Designing an antibody Fv against OHCU decarboxylase

The target is 2-oxo-4-hydroxy-4-carboxy-5-ureidoimidazoline (OHCU) decarboxylase from the Terrabacteria group, an enzyme of uric acid breakdown.

Target sequence: MNLEAVNLLSKEAFVERVGWVFEHSPWIAEQAWAQRPWASLEALQQSLVQVVQQAPKEAQLALLRAHPDLGSRARMAPASVAEQKGAGLDALSPAEYERIQALNRAYTGKFGFPFILAVRGKTKADILQAMEQRLHNSPEVEFQTALEEVFKIARFRLTDLLQRE

Starting Fv: VH: DVQLQESGPGLVKPSQSLSLTCTVTGYSITDGREWNWIRQFPGNELEWMGYIDDDGSTYYNPSLKSRISITRDTSKNQFFLQLNPVTTEDTATYYCARPRGQSYIFAYWGQGTLVTVSA VL: DIKMTQSPSLMSASPGEKVTMTCSASSSVYLVYWYQQKPRSSPKPWIYLAVPLASGVPARFSGSGSGTSYSLTISSMEAEDAATYYCQQGDEDLYTFGAGTKLEIK

Predicted starting complex, target first:
């Protein structure tokens, strides 16, 4: 689907086709739709990001909390399954699985939301290193880092959407 | 936009089969996920019954698993509920419904059809 | 499965009053949604993910909560807010709804 087609979508169609780029958060696309038309992918992304940035902190936390744990064997959105499979998170050894689960518990215990990383182009070793390093961030730094990772994930998903059909 | 409409008999006898149709317009049932049946009892309690997915896979409420079947006809853009056998406790308004986007909030509902199970 | 318990089952409020209703989950959940239902209508999405409002929902509504305890608040009751409100969890494979809170105008 190209950007011209996106600009012509009704609100309901826009939310259906674009809203999935933010995990379980179609409210972001619902609110951004009023800012159509967009001249570029960057403008479209900026509209979506602005909705998140202007939302109350509690809504931002809800967005973060809606993400699955990395390496989770629980139900996930199809886009999250594909992204984690591309990073090899569907083929963890028992030891790797247990280590990732321990890091997920430590991170969520400290920050109150799951560890979020745009995993496209990363190895299991890159992911583990990021988990260990970011666990030492302050809560304020990590909250902003997590939101930035959500925006990167959305950008990858938007890029795929606008390249294809 | 997506529209859902329930149809079927409003009266069914106990021990018989309840069969309902959901007709979908404005969207192909093979392009979207989670085509659901939800019912609302006379006391207003809501119960999720199950769904059929875009690939034809089905998922059911365990409380109904022995009695429920959800199927589809993609050429007619319809999906179906069968509940067999029924008792008077199955008297309810039956909705077909679908979540918005990749979320679990039900944003698309039919108008609902009342089914009374009575001797 | 995760049971969602709403309280109170029935309440009333005068115009301008603050209204708060609660939804309690039998175990910790993250994906909590709220619906408004008026007579002879299907439920409508009202609050996503405990907090963000659905399109068209007045700003006097707010959602809050985490873990097992969630609430919906109306800062100043209006007559059009008289309805039944349902919470729902989406964390399990099995969706479950609260029994509803019926809100009436005095």
């Amino acid at each position: 689907m190209n950007l011209e087609a996106v600009n012509l979508l009704s609100k309901e169609a826009f939310v259906e086709r674009v809203g999935w780029v933010f995990e379980h958060s179609p409210w972001i696309a619902e609110q951004a739709w009023a800012q159509r038309p967009w001249a570029s992918l960057e403008a479209l992304q900026q509209s979506l990001v602005q909705v998140v940035q202007q939302a109350p902190k509690e809504a931002q936390l809800a967005l973060l909390r809606a993400h699955p744990d990395l390496g989770s064997r629980a139900r996930m959105a199809p886009a999250s399954v594909a992204e984690q499979k591309g990073a090899g998170l569907d083929a963890l050894s028992p030891a790797e699985y247990e280590r990732i689960q321990a890091l997920n518990r430590a991170y969520t215990g400290k920050f109150g939301f799951p560890f979020i990383l745009a995993v496209r182009g990363k190895t299991k070793a890159d992911i583990l290193q990021a988990m260990e390093q970011r666990l030492h961030n302050s809560p304020e730094v990590e909250f902003q880092t997590a939101l930035e990772e959500v925006f990167k994930i959305a950008r990858f998903r938007l890029t795929d959407l606008l390249q294809r059909e | 936009d997506v529209q859902l409409q329930e149809s079927g008999p409003g009266l069914v006898k106990p021990s018989q089969s309840l069969s309902l149709t959901c007709t979908v317009t404005g969207y192909s049932i093979t392009d979207g996920r989670e085509w659901n049946w939800i019912r609302q009892f006379p006391g207003n309690e809501l119960e999720w019954m199950g769904y059929i997915d875009d690939d034809g896979s089905t998922y059911y409420n365990p409380s109904l698993k022995s009695r429920i079947s959800i199927t589809r006809d993609t050429s007619k853009n319809q999906f179906f509920l069968q509940l067999n056998p029924v008792t008077t406790e199955d008297t309810a308004t039956y909705y077909c419904a679908r979540p918005r986007g990749q979320s679990y909030i039900f944003a698309y509902w039919g108008q609902g059809t009342l089914v009374t199970v009575s001797a | 499965d995760i049971k969602m318990t709403q309280s109170p089952s029935l309440m009333s409020a005068s115009p301008g009053e603050k209204v708060t209703m609660t939804c309690s989950a039998s175990s910790s959940v993250y994906l909590v949604y709220w619906y408004q239902q008026k007579p002879r209508s299907s439920p409508k999405p009202w609050i996503y993910l405990a907090v963000p409002l659905a399109s068209g929902v007045p700003a006097r509504f707010s959602g809050s909560g985490s873990g097992t305890s969630y609430s919906l608040t109306i800062s100043s009751m209006e007559a059009e807010d008289a309805a039944t409100y349902y919470c729902q969890q989406g964390d399990e494979d099995l969706y479950t709804f609260g029994a509803g809170t019926k809100l009436e105008i005095k």

The target site spans helices and loops, including acidic E12, E16 and E30, a stretch from H24 to W27, a helix bearing A59, A62 and A66, and the loop residue R75. Antibody residues are numbered sequentially along each chain and labeled heavy-chain or light-chain; unlabeled contact partners belong to the target. All structures and outcomes here come from computation, not measurement. Each design is compared with the working design, the best so far, which is initially the starting Fv.

Design 1. Light-chain L31->T and V51->M change residues that rest against H24 and A66, and against E58 and A59, respectively. The result is a large predicted loss. No reliable pose emerges, so the new contacts are unknown.

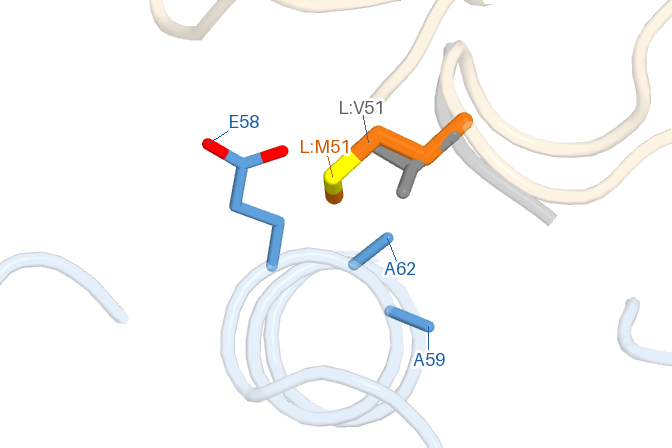
Light-chain V51->M near E58, A59 and A62, with the old side chain gray, the new one orange and target residues blue. In every panel, a dashed line is a polar contact in that particular model; the text goes by what most predictions agree on, which may be fewer bonds.

Design 2. Heavy-chain R33->K alters a residue that grazes P78, and light-chain V51->L lengthens the side chain beside E58 and A59. The pair is computed to be unfavorable. Both mutations are conservative, and the uncertain pose offers no explanation.

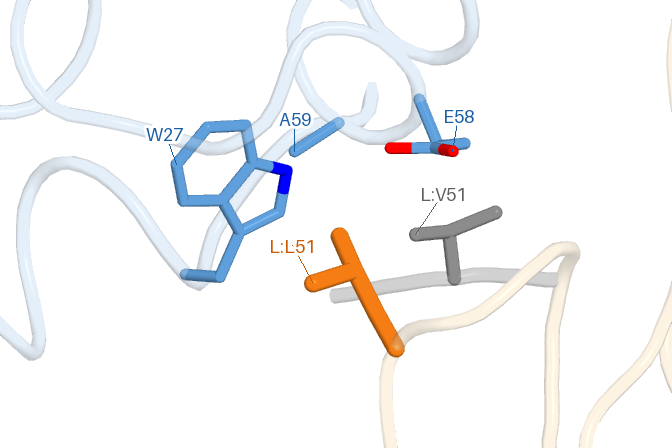
Light-chain V51->L near W27, E58 and A59.

Design 3. Heavy-chain Y104->Q replaces a ring that packs against H24 and R75 and hydrogen-bonds to the latter. It comes with light-chain L31->K (at H24 and A66), L49->F (at S25, A62 and A66) and Y95->L (brushing R75). The calculation disfavors the combination. The pose is unresolved, though a charge at light-chain 31 may suit its alanine neighbor poorly.

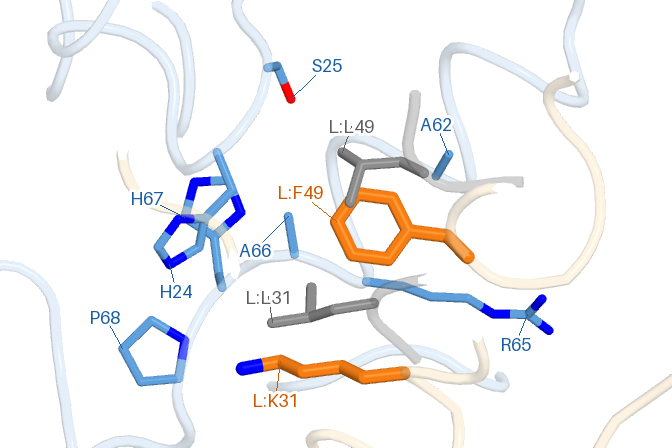
Light-chain L49->F and L31->K near H24, S25, A62 and A66.

Design 4. Heavy-chain Y104->H changes the same ring. Light-chain Y48->R replaces a tyrosine that lies against P26, W27 and E30 and hydrogen-bonds to E30, while light-chain D91->T and Y95->L alter marginal neighbors of R75. This is expected to be a much weaker binder. Lost aromatic packing is plausible, but there is no dependable pose to check.

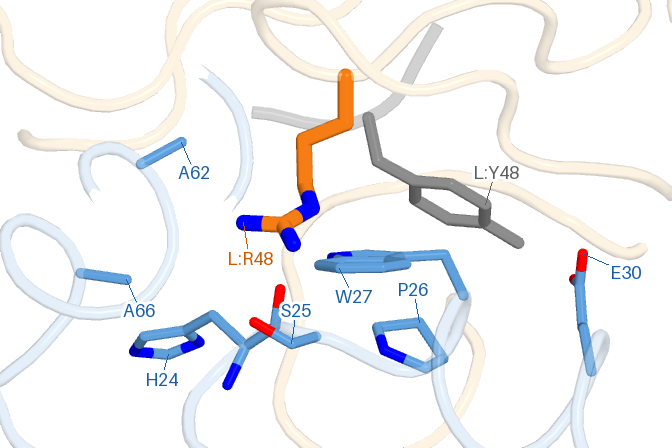
Light-chain Y48->R, overlaid on the earlier design's pose, near P26, W27 and E30.

Design 5. Heavy-chain S103->T, at P26, accompanies light-chain L49->N, at S25, A62 and A66. Light-chain G90->R and Y95->R change a backbone hydrogen-bond partner of R75 and a faint contact with it. Together they are predicted to weaken binding greatly. The pose is uncertain; the added arginines might repel R75.

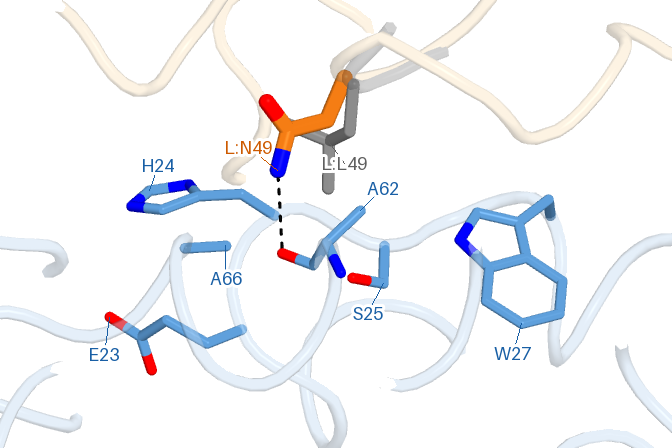
Light-chain L49->N near H24, S25, A62 and A66.

Design 6. Heavy-chain A107->V enlarges a residue with no steady contact, and light-chain V51->P replaces the valine against E58 and A59. A predicted loss follows, without a trustworthy pose. Proline may distort CDR-L2, but its effect is not isolated.

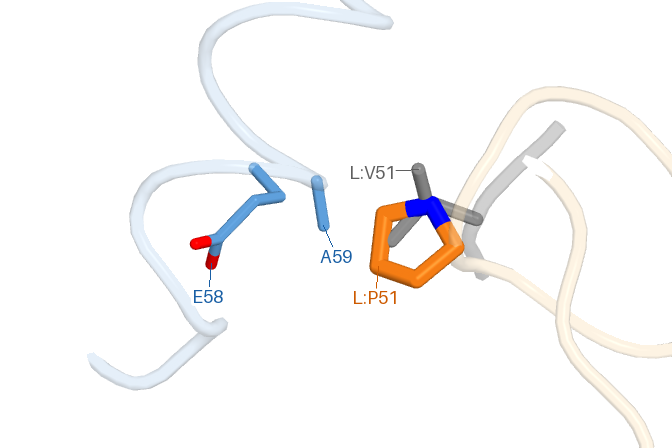
Light-chain V51->P near E58 and A59.

Design 7. Heavy-chain Y104->W enlarges the ring at H24 and R75, while light-chain L31->T shortens the side chain at H24 and A66. The design is expected to bind more weakly. Both mutations change the packing around H24, but the model is too uncertain to show how.

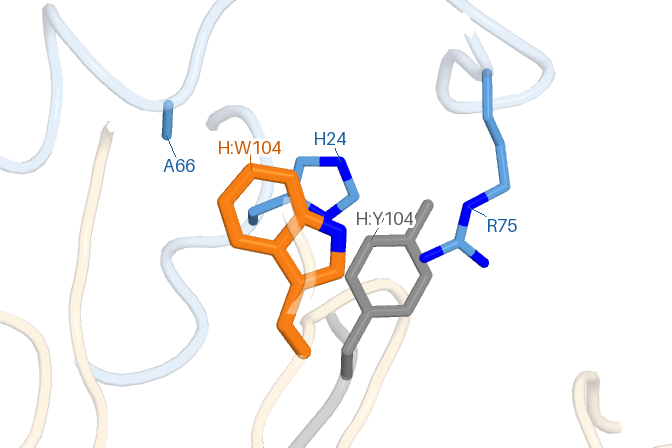
Heavy-chain Y104->W near H24, A66 and R75.

Design 8. Light-chain P52->M replaces a proline nestled against W27 and A59, and light-chain A54->N changes a residue just reaching E30. This is computed to be unfavorable, with no clear pose. Methionine may be too long for the space.

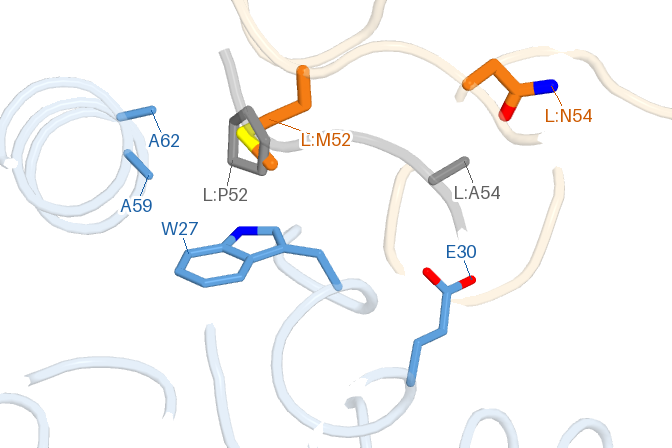
Light-chain P52->M and A54->N near W27, E30 and A59.

Design 9. Heavy-chain Q102->I replaces a residue that packs against W20 and hydrogen-bonds to H24 through its backbone. Light-chain Y48->F removes the hydroxyl bonded to E30, S55->Q changes a partner of K11 and E30, and E92->Q alters a residue whose backbone binds R75. The calculation strongly disfavors the set. No pose is convincing, so the cause remains open.

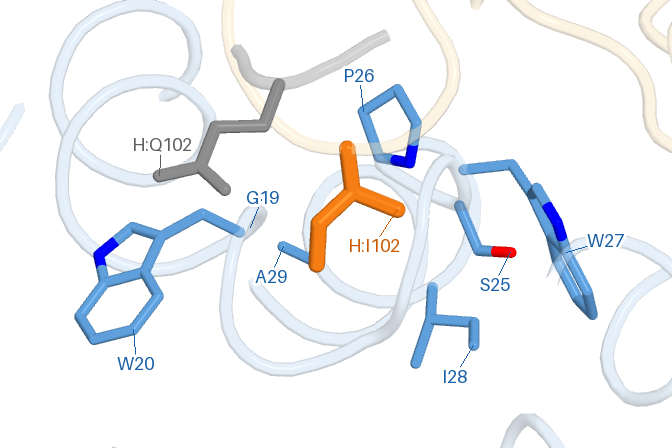
Heavy-chain Q102->I, overlaid on the earlier design's pose, near W20, S25 and P26.

Design 10. Heavy-chain R100->Y replaces an arginine that forms salt bridges with E12 and E30 and packs against V15 and P26; heavy-chain A107->Y enlarges a residue without steady contact. Light-chain Y30->R and P52->V change residues lying against R65, and against W27 and A59, respectively. The outcome is a large predicted gain, and this becomes the working design.

Heavy-chain Y100 packs against E12, V15 and P26 and hydrogen-bonds to E30, while heavy-chain Y107 both packs against and hydrogen-bonds to E12. Light-chain R30 bonds to the A66 backbone, and light-chain V52 keeps the proline's partners. Some contacts disappear, including the bond from heavy-chain Y108 to E12. Tyrosine may suit this patch by covering nonpolar surface while still bonding to glutamates, though no single mutation can take the credit.

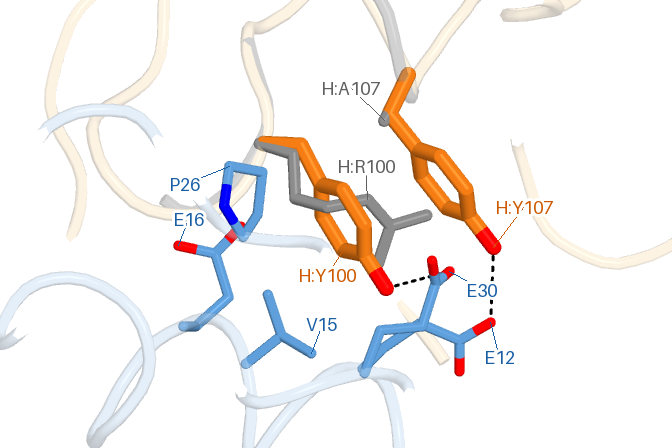
Heavy-chain R100->Y and A107->Y near E12, V15, P26 and E30.

Design 11. Heavy-chain S103->G removes the side chain against P26, and light-chain L49->H replaces the leucine at S25 and A62. Binding is predicted to weaken sharply. The histidine keeps those partners and bonds to the H24 backbone, but the glycine scarcely reaches H24 or P26, and heavy-chain Y107 stops packing against E12. The new bond probably cannot offset the lost packing.

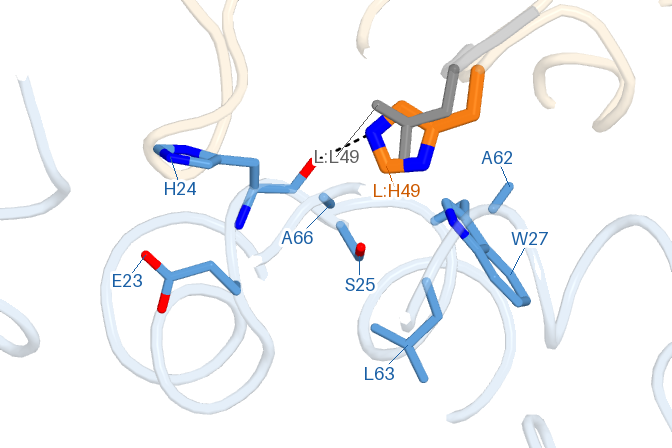
Light-chain L49->H near H24, S25 and A62.

Design 12. Heavy-chain G101->A adds a methyl to a residue whose backbone bonds to E16. Heavy-chain Q102->G removes the side chain against W20, at a position whose backbone bonds to H24. The calculation favors the pair, and both are carried into the working design.

The alanine keeps its bond and now packs against E16, while the glycine gains a backbone-to-backbone bond with H24. Heavy-chain V2 and Y27 gain bonds to E12 and E16, respectively, although heavy-chain Y100 loses its bond to E30. Glycine's flexibility may let CDR-H3 settle closer.

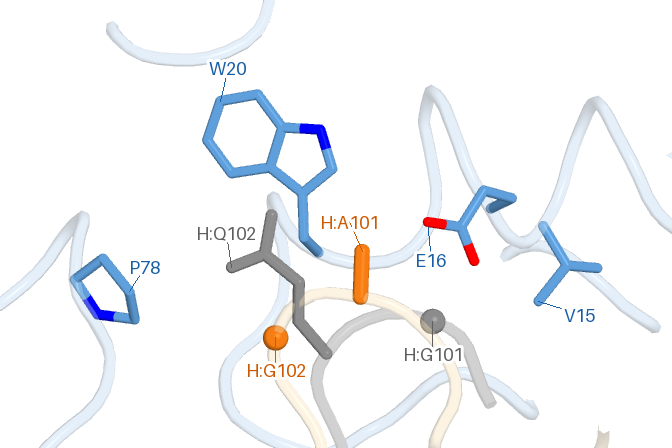
Heavy-chain Q102->G and G101->A near V15, E16 and W20.

Design 13. Heavy-chain Y108->Q replaces a ring that lies against E12 and E16 and hydrogen-bonds to E16; light-chain V51->A trims the contact with E58. This is computed to be highly unfavorable. The glutamine finds no steady partner, the alanine only grazes E58, and heavy-chain D1 and V2 lose contacts at S10 and E12. The ring may help seat that whole edge.

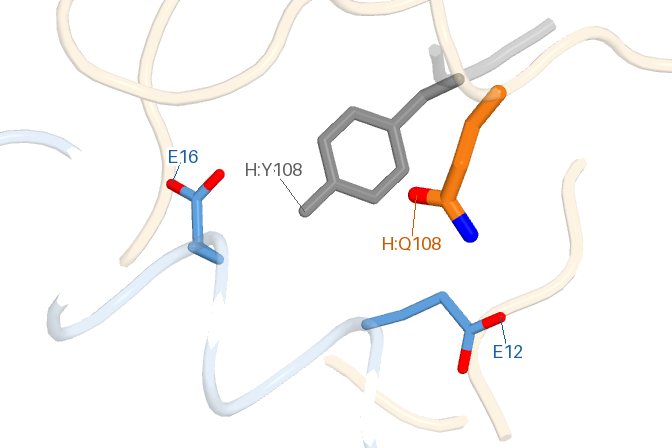
Heavy-chain Y108->Q near E12 and E16.

Design 14. Light-chain R30->L replaces the arginine bonded to the A66 backbone, and light-chain V51->L extends the side chain at E58. A much weaker binder is expected. Light-chain L51 reaches both E58 and A59, whereas light-chain L30 merely brushes R65. The missing hydrogen bond is a likely cost, although leucine at 51 also appears in the disfavored design 2.

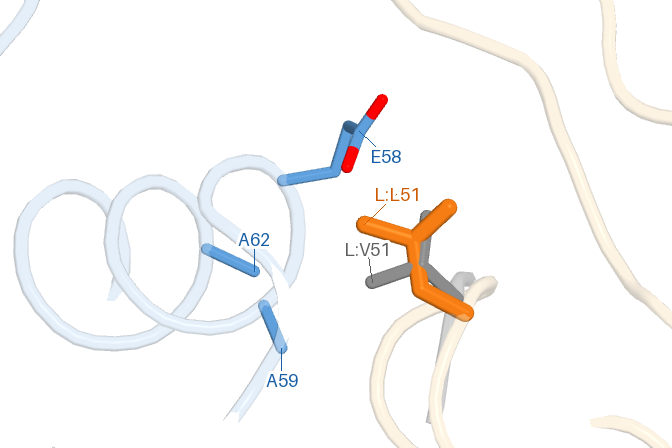
Light-chain V51->L near E58, A59 and A62.

Design 15. The mutations are heavy-chain Y100->H (at V15 and P26), Y104->D (at H24 and R75) and Y107->N (at E12), plus light-chain Y48->V (at P26, W27 and E30). The predicted loss is large. Histidine retains its partners, but the other replacements make faint or no steady contact, and aspartate forms no salt bridge with R75. The smaller side chains probably leave too much surface uncovered.

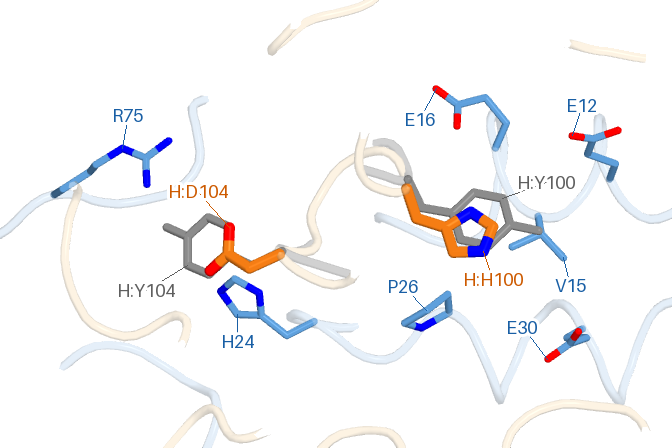
Heavy-chain Y100->H and Y104->D near V15, H24, P26 and R75.

Design 16. Heavy-chain R33->H changes the residue against P78, and heavy-chain I105->Q one that skims P26. Light-chain Y48->F removes the hydroxyl bonded to E30, and light-chain A54->N alters a slight contact with E30. The set is predicted to weaken binding. Histidine bonds to E16 and phenylalanine still covers P26 and W27, but glutamine and asparagine find no steady partners. Losing the E30 bond and the salt bridge from heavy-chain E34 to R75 may outweigh the new contact.

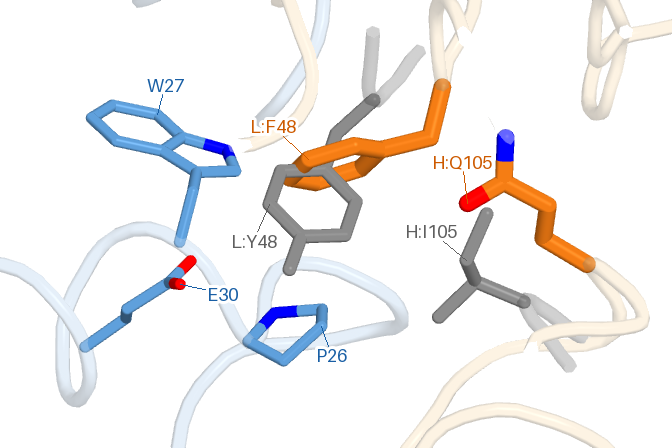
Light-chain Y48->F and heavy-chain I105->Q near P26, W27 and E30.

Design 12 is the best overall, with a confidently modeled interface and much stronger predicted binding than the start. It carries heavy-chain R100->Y, G101->A, Q102->G and A107->Y, and light-chain Y30->R and P52->V.

Final Fv: VH: DVQLQESGPGLVKPSQSLSLTCTVTGYSITDGREWNWIRQFPGNELEWMGYIDDDGSTYYNPSLKSRISITRDTSKNQFFLQLNPVTTEDTATYYCARPYAGSYIFYYWGQGTLVTVSA VL: DIKMTQSPSLMSASPGEKVTMTCSASSSVRLVYWYQQKPRSSPKPWIYLAVVLASGVPARFSGSGSGTSYSLTISSMEAEDAATYYCQQGDEDLYTFGAGTKLEIK

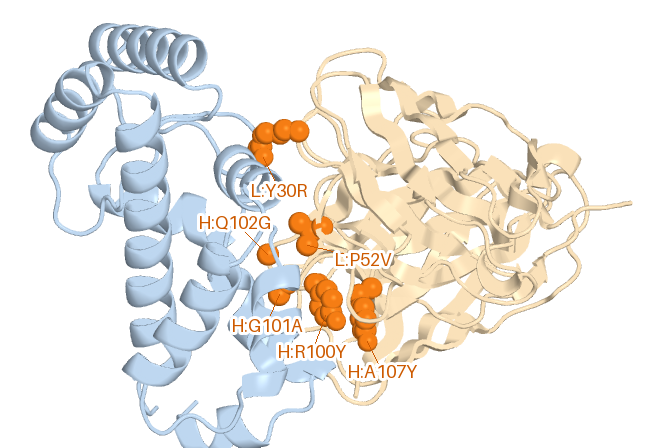
The final complex, with the target pale blue, the binder pale orange and side chains that differ from the start as orange spheres.

Because mutations always come in groups, preferences at single positions are inferences. The predictions favor tyrosines at heavy-chain 100, 104, 107 and 108, covering V15 and P26, H24 and R75, and the glutamates E12 and E16. They favor small residues at heavy-chain 101 and 102, whose backbones bond to E16 and H24, with serine kept at 103. Heavy-chain R98 and E34 supply salt bridges to E16 and R75.

On the light chain, the predictions favor arginine at 30 for the A66 backbone, tyrosine at 48 for P26, W27 and E30, and serine at 55 for K11 and E30. Aliphatic residues suit the alanine-bearing helix: leucines at 31 and 49, valines at 51 and 52. The calculations argue against shrinking the interface tyrosines, making those leucines polar, resizing light-chain V51 or placing extra positive charge beside R75.